Biochemist: Which surface of the target does this binder cover? The target is YtxJ, a redox-active protein of the bacillithiol system, from Bacteroidota, possibly shown as one domain only. The binder is a 77-residue minibinder.
Target: MWSYTTDVDISSINSEAKPVVIIKHSNRCSISSVALNRLLESQAELDQSAHVILIDVVANRSNSLLLASHLGVDHESPQVIVLKNNEVVYVASHMGIKPSIILSYL
Starting binder: RPPSELLEDIIDVLREMRANVNAVRLSAKMLLANVKTEGARRLVREIDAARSADTIITAFRRFFERNPEGMYILYSD

Structural biologist: It covers a helix and the loops beside it. The target helix offers Ser30, Ile31, Ser33, Val34, Ala35, Asn37 and Arg38. Next to it lie loop residues Ser26, Arg28 and Cys29 on one side of the sequence, and His94, Met95, Ile97 and Lys98 on the other. So the patch mixes greasy side chains with positive charge. In the starting binder, helix 1 brings Asp9, Ile10, Val13, Glu16 and Met17 to Met95, Arg38 and their neighbors. Helix 2 lays Met30 and Leu31 along the target helix, and Leu74 and Tyr75 in helix 5 meet Ile31. Keep in mind that everything here, structures and outcomes alike, is computed by a model judging the interface; nothing has been measured.

Biochemist: Start with a triple mutant: D9I and I10L in helix 1, L74V in helix 5. Is binding lost?

Structural biologist: Yes, predicted binding declines, so the starting binder stays the working design. There, Asp9 and Ile10 both rest against target Met95, Ile10 also reaches Ile31, and Leu74 pairs backbone to backbone with Ile31. The model can't place the replacements with confidence, so the contacts don't say which mutation does the harm.

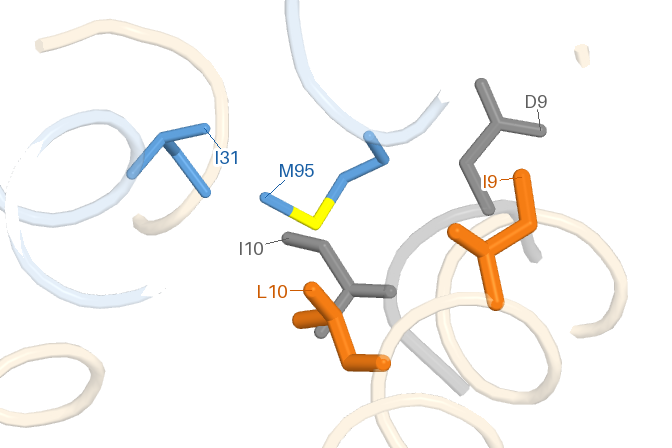
Close-up of D9I and I10L near target Ile31 and Met95, with the old side chains gray, the new ones orange and the target's residues blue. Each close-up shows one of several predicted models, with close polar atoms joined by dashes; the description keeps to bonds found in a majority of the models.

Biochemist: Next, V13T in helix 1, L31Q in helix 2 and N34T in the loop after it. Is this mutant a stronger binder?

Structural biologist: No, it's predicted to be weaker, and the working design is unchanged. Val13 sits against target Arg38 and Met95, Leu31 against Ser30, Ile31 and Val34, while Asn34 only grazes Arg28 and Ser30. The new side chains have no reliable placement. Losing greasy surface at 13 and 31 may be part of the problem, but the three mutations can't be separated here.

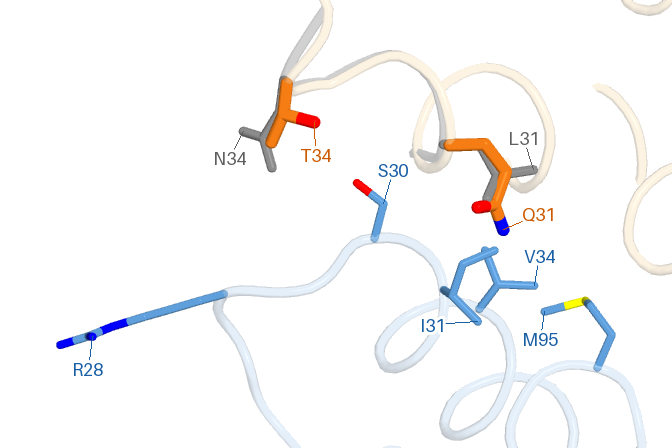
Close-up of L31Q and N34T, laid onto the earlier design's pose, with target Arg28, Ser30, Ile31, Val34 and Met95.

Biochemist: Quick question: do D9T, E16A and L74M together make the binder bind better?

Structural biologist: No, predicted binding gets worse, and the starting binder remains the one to beat. Glu16, in helix 1, forms salt bridges with target Arg38 and Lys98, and alanine has no charge to do that. That loss probably matters, though Asp9 and Leu74 change too, and the model isn't sure where any of the new side chains go.

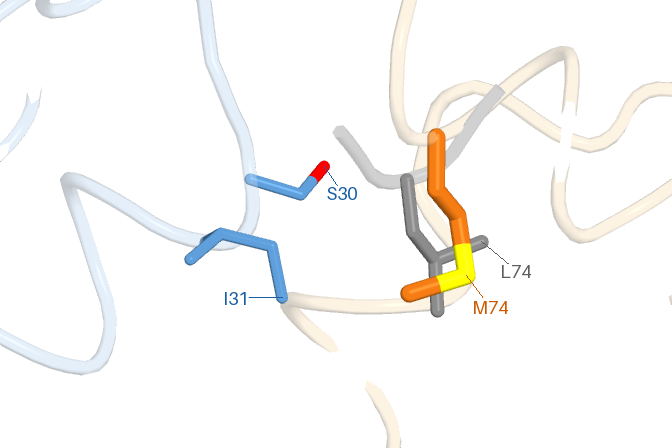
Close-up of L74M, laid onto the earlier design's pose, with target Ser30 and Ile31.

Biochemist: Now I10V and V13W in helix 1, with Y75A in helix 5. Where does that land relative to the working design?

Structural biologist: Above it, by prediction, so all three mutations are carried forward. Trp13 now covers target Ile31, Val34, Ala35, Arg38 and Met95, where valine met only Arg38 and Met95, and its side chain hydrogen-bonds to the backbone of Ile97. Val10 keeps Met95 but lets go of Ile31. Tyr75 used to lean on Ile31; Ala75 just brushes it and Cys29. The Leu74 backbone pairing with Ile31 is lost as well. The large aromatic surface of Trp13 likely helps, but the mutations arrive together, so I can't give it sole credit.

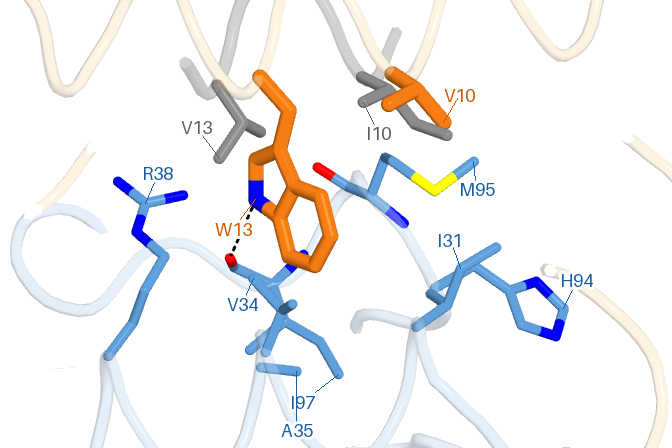
Close-up of V13W and I10V with target Ile31, Val34, Ala35, Arg38, His94, Met95 and Ile97.

Biochemist: If L26R in helix 2 were adopted, would it be worth keeping?

Structural biologist: Not especially; predicted binding barely changes, and Leu26 stays. Leu26 has only a glancing touch on target Asn37. Arg26 finds a salt bridge with target Glu41, as opposite charges would suggest, and binder Asp77 settles against target Arg28. Even so, the added contacts don't translate into a better prediction.

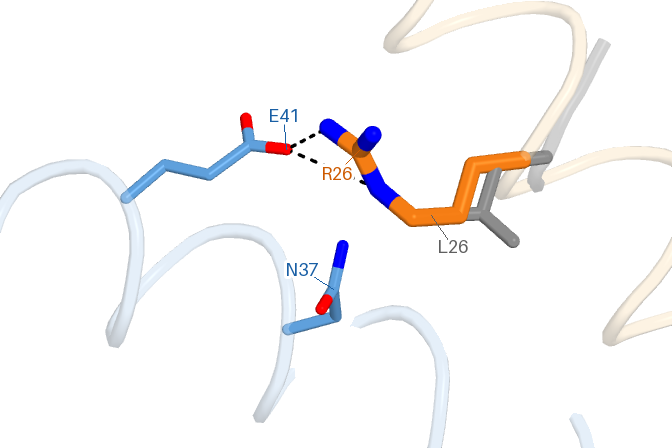
Close-up of L26R with target Asn37 and Glu41.

Biochemist: L74M again, but alone this time. A gain or a loss?

Structural biologist: A loss, by prediction, so Leu74 stays. In the present working design, Leu74 lightly touches target Cys29, Ser30 and Ile31. Met74 touches Ser30 and Ile31 just as lightly and misses Cys29. That is a small difference, and it doesn't really explain the decline. What we do learn is that this mutation is unfavorable by itself in this background.

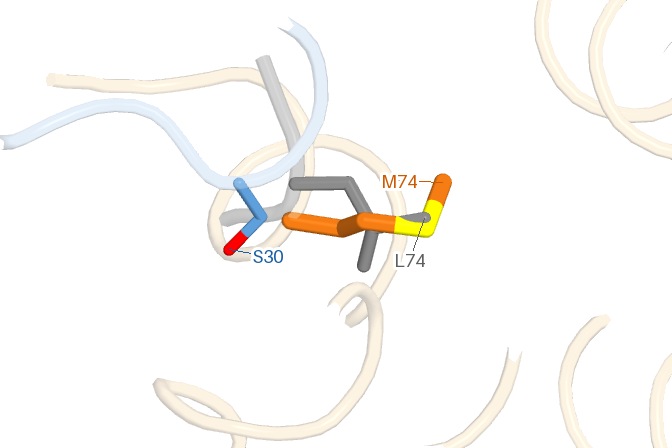
Close-up of L74M with target Ser30.

Biochemist: Is binding lost with L31E in helix 2, A75L in helix 5 and D77E at the C-terminal end?

Structural biologist: Yes, predicted binding falls a long way, and the working design holds. Leu31 sits on target Ile31 and Val34, a greasy spot where a charged glutamate is probably unwelcome. Ala75 and Asp77 make only light contact, with Cys29 and Ile31 for the first and Ser26, Arg28 and Cys29 for the second. None of the replacements can be placed reliably, and the blame can't be divided among them.

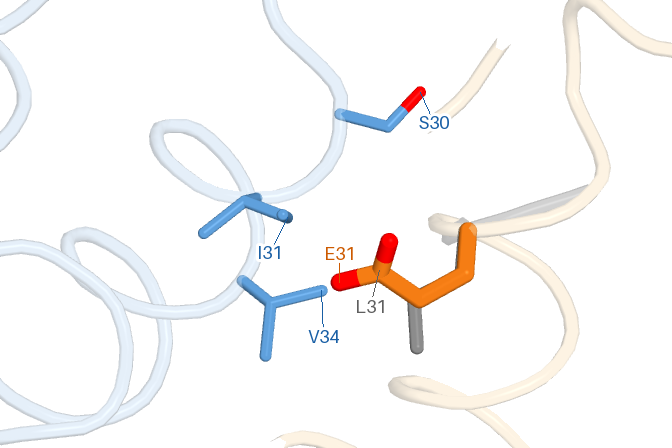
Close-up of L31E, laid onto the earlier design's pose, with target Ser30, Ile31 and Val34.

Biochemist: And D9N, L26F and N34L together: is that a stronger binder?

Structural biologist: No, it's predicted to be much weaker, and nothing is carried forward. This is surprising from the contacts alone, since all three original residues touch the target lightly: Asp9 at Met95, Leu26 at Asn37, Asn34 at Arg28. The model has no trustworthy placement for the new side chains, so the size of the drop goes unexplained.

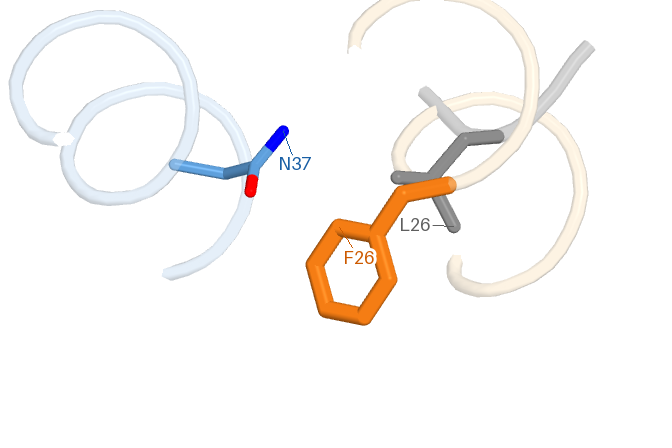
Close-up of L26F with target Asn37.

Biochemist: Quick one: does D9E in helix 1 make the binder bind better?

Structural biologist: No, predicted binding stays about the same, so Asp9 stays. Glu9 is longer and rests more firmly on target Met95, where Asp9 only grazes it. Meanwhile, the Trp13 side chain gives up its hydrogen bond to the backbone of Ile97. One change may offset the other. The negative charge is kept in either case.

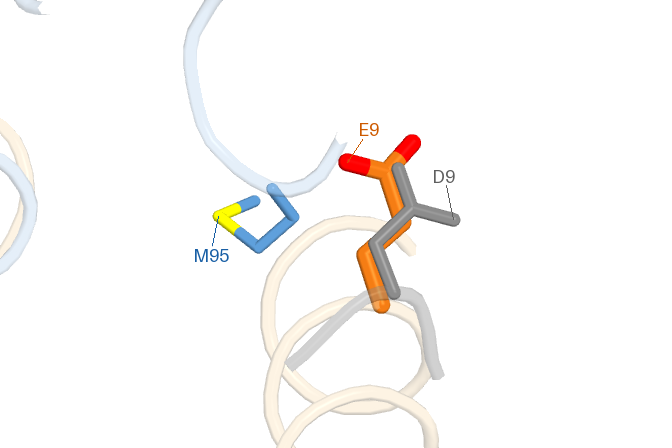
Close-up of D9E with target Met95.

Biochemist: Where does M17Q, also in helix 1, land relative to the working design?

Structural biologist: Above it, by prediction, and Gln17 is carried forward. Met17 only packs against target Arg38. Gln17 still packs there and adds a hydrogen bond, which suits a polar side chain beside an arginine. Elsewhere, the backbones of Trp13 and Leu31 gain hydrogen bonds to Arg38 and Ser30, while binder Ser27 loses its packing on Val34. This is a single mutation, so the improvement belongs to it.

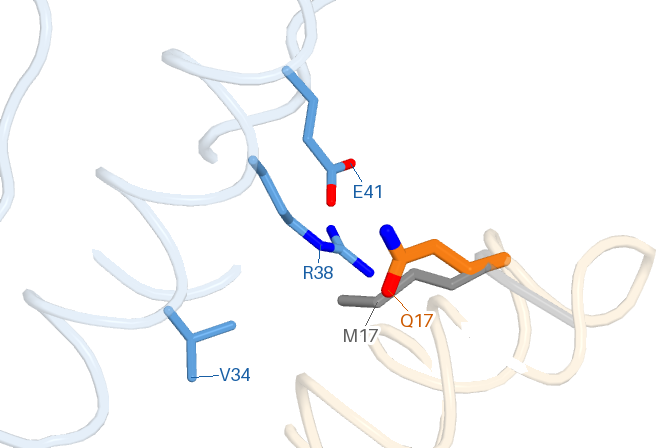
Close-up of M17Q with target Val34, Arg38 and Glu41.

Biochemist: If L31F were adopted, would it be worth keeping?

Structural biologist: No, predicted binding drops sharply with it, so Leu31 remains. Leu31 packs on target Ile31 and Val34, and its backbone hydrogen-bonds to Ser30. Phenylalanine is greasy too, so polarity isn't the issue; its bulkier ring may simply not fit. The model can't place it with confidence, so that stays a guess.

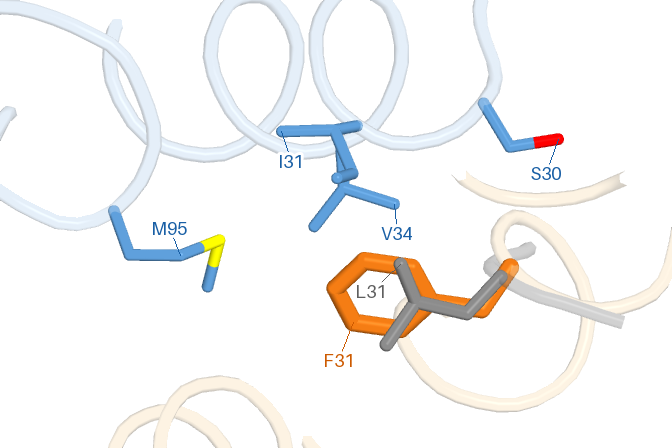
Close-up of L31F with target Ser30, Ile31, Val34 and Met95.

Biochemist: Same position, L31K. A gain or a loss?

Structural biologist: A loss, and a large one by prediction; the working design keeps Leu31. Lysine would put a positive charge where leucine meets target Ile31 and Val34, and those greasy side chains offer it no partner. That is the likely trouble, though again the new side chain has no dependable position.

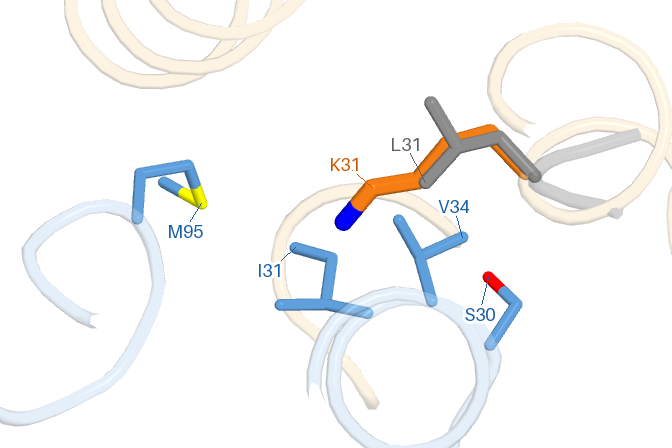
Close-up of L31K, laid onto the earlier design's pose, with target Ser30, Ile31, Val34 and Met95.

Biochemist: Now S27E in helix 2. Is binding lost?

Structural biologist: No, it's gained, and by a wide margin in the prediction, so Glu27 joins the working design. Ser27 barely reaches target Val34 and Arg38. Glu27 packs on Val34 and forms a salt bridge with Arg38, a natural match of opposite charges. There is a cost: Gln17 drops its hydrogen bond to Arg38, and Glu16 no longer packs on Lys98. The prediction still comes out strongly in favor.

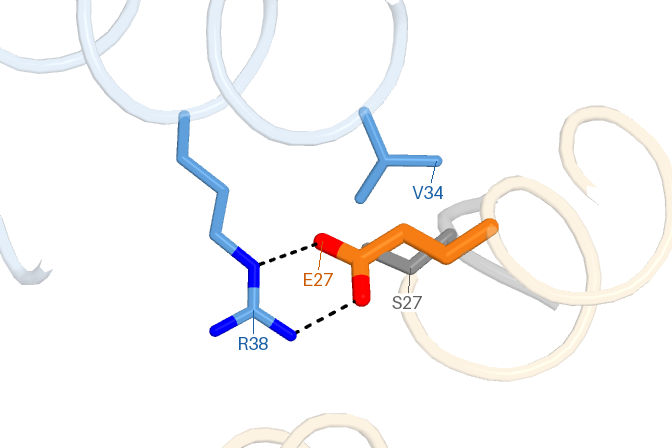
Close-up of S27E with target Val34 and Arg38.

Biochemist: What about reversing a charge in helix 1 with E16R? Is that mutant a stronger binder?

Structural biologist: No, it's predicted to be weaker, and Glu16 stays. Glu16 has salt bridges with target Arg38 and Lys98. Arg16 sets a positive charge near those same positive residues. Its side chain does hydrogen-bond to the backbone of Met95 and pack on Lys98, but that probably doesn't make up for the repulsion. Binder Asp77 also loses a hydrogen bond to Ser26.

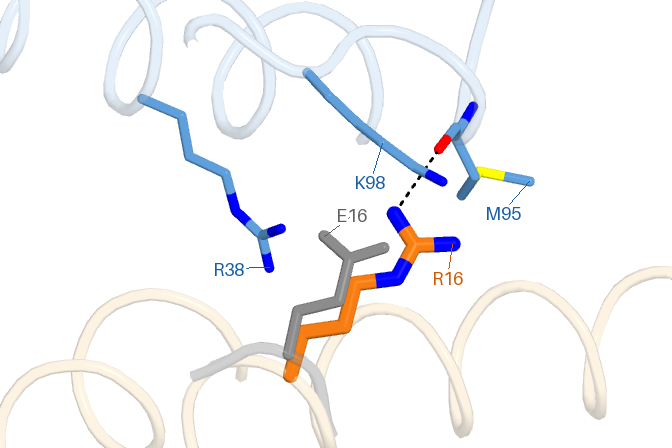
Close-up of E16R with target Arg38, Met95 and Lys98.

Biochemist: Quick question: does L14F, further back in helix 1, improve binding?

Structural biologist: No, it's predicted to bind worse, and Leu14 is retained. Both leucine and phenylalanine only skim target Arg38. Leu31 picks up packing on Ser30, while Asp77 loses its hydrogen bond to Ser26. These shifts are too mixed to account for the decline.

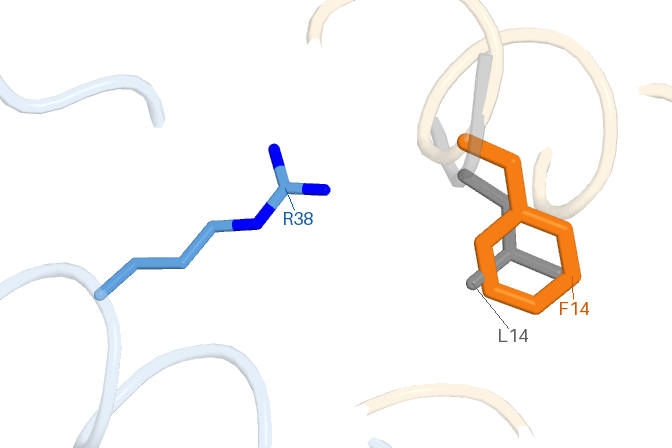
Close-up of L14F with target Arg38.

Biochemist: And L74F in helix 5: where does it land relative to the working design?

Structural biologist: Below it, by prediction, so Leu74 stays again. Leu74 now packs on target Ile31 and hydrogen-bonds through its backbone to Ser30 and Ile31. Phe74 keeps the packing but loses those backbone bonds. Asn34 also loses its hydrogen bond to the backbone of Arg28, and Asp77 its bond to Ser26. The bulkier ring may disturb this edge of the interface.

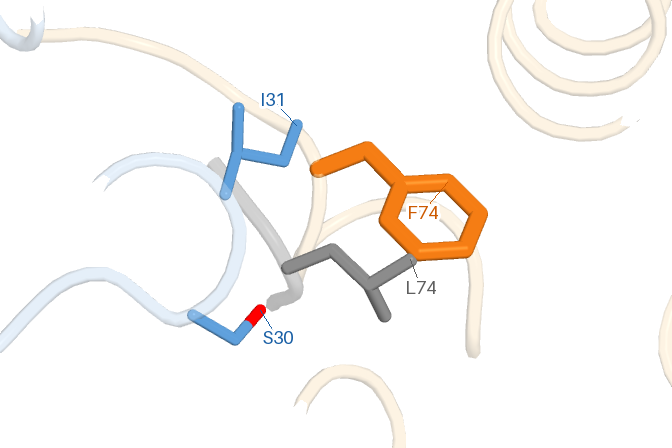
Close-up of L74F with target Ser30 and Ile31.

Biochemist: Suppose E27M were adopted in helix 2. Worth keeping?

Structural biologist: No, predicted binding declines steeply, and Glu27 stays. Met27 still packs on target Val34 and also on Arg38, so contact area isn't what's missing. The salt bridge with Arg38 is, and its charge is probably what counts. Around it, Trp13 loses hydrogen bonds to Arg38 and to the backbone of Met95, and Gln17 no longer packs on Arg38.

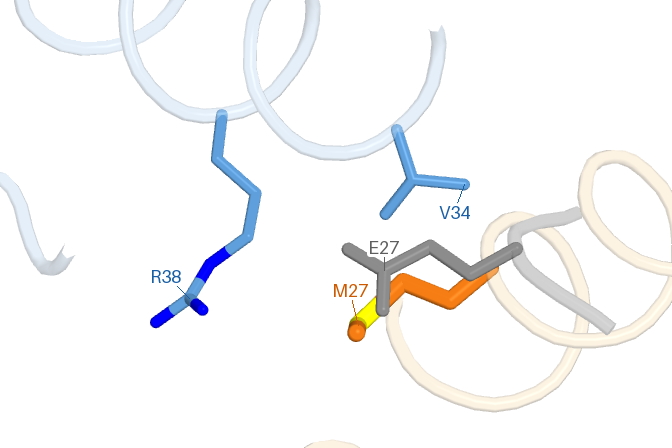
Close-up of E27M with target Val34 and Arg38.

Biochemist: R1T, in the loop at the very start of the chain: a gain or a loss?

Structural biologist: Neither one; predicted binding stays about the same, and Arg1 is kept. Neither arginine nor threonine holds a steady contact with the target, which fits the flat result.

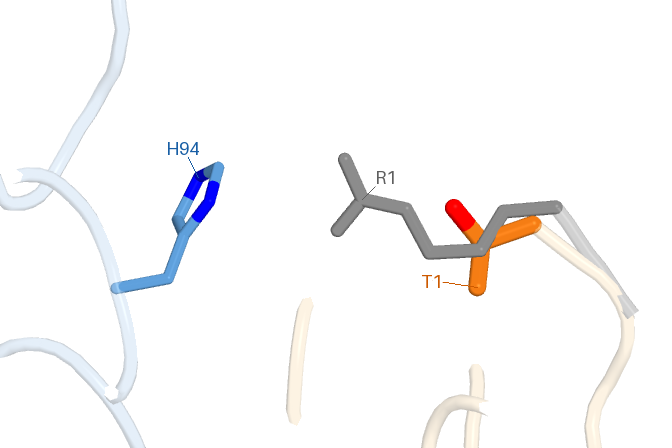
Close-up of R1T with target His94.

Biochemist: So which design comes out on top?

Structural biologist: The one carrying I10V, V13W, M17Q, S27E and Y75A. It is predicted to be far better than the starting binder, with a confidently modelled interface.
Final binder: RPPSELLEDVIDWLREQRANVNAVRLEAKMLLANVKTEGARRLVREIDAARSADTIITAFRRFFERNPEGMYILASD

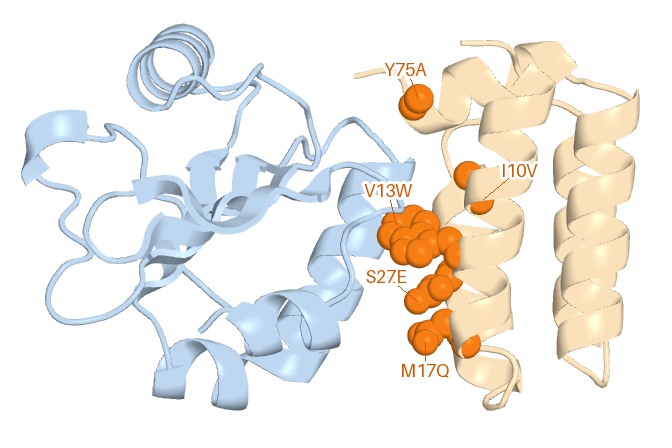
The whole final complex, target pale blue and binder pale orange, with the side chains that differ from the start as orange spheres.

Biochemist: What, then, does this target want from a binder?

Structural biologist: Above all, the predictions favor negative charge around target Arg38 and Lys98. Position 27 is the clearest case: glutamate does far better than serine or methionine. Position 16 also favors glutamate; arginine is worse alone, and alanine appears only in a losing combination. Position 17 favors glutamine over methionine, a polar side chain against Arg38.

The greasy part of the target helix, Ile31 and Val34, wants leucine at position 31. Phenylalanine and lysine each fail badly there, and glutamine and glutamate appear only in mutants that lose. Position 74 also favors leucine: methionine and phenylalanine are each worse, and valine is only seen in a losing group. Tryptophan at 13 spans Ile31, Val34, Arg38 and Met95 and looks valuable, but it came in with Val10 and Ala75, so its own share is unproven.

Some positions matter less or remain unclear. At position 9, aspartate and glutamate are equivalent, while isoleucine, threonine and asparagine were only seen in losing combinations. Position 26 accepts arginine without benefit, and position 1 seems not to matter. Leucine is preferred over phenylalanine at 14, for reasons the contacts don't show.

So the predictions favor acids facing Arg38 and Lys98, leucines at 31 and 74, and a broad aromatic at 13. They advise against positive charge at 16, and against charge or a bulkier ring at 31. Whether the final design really binds is still unknown.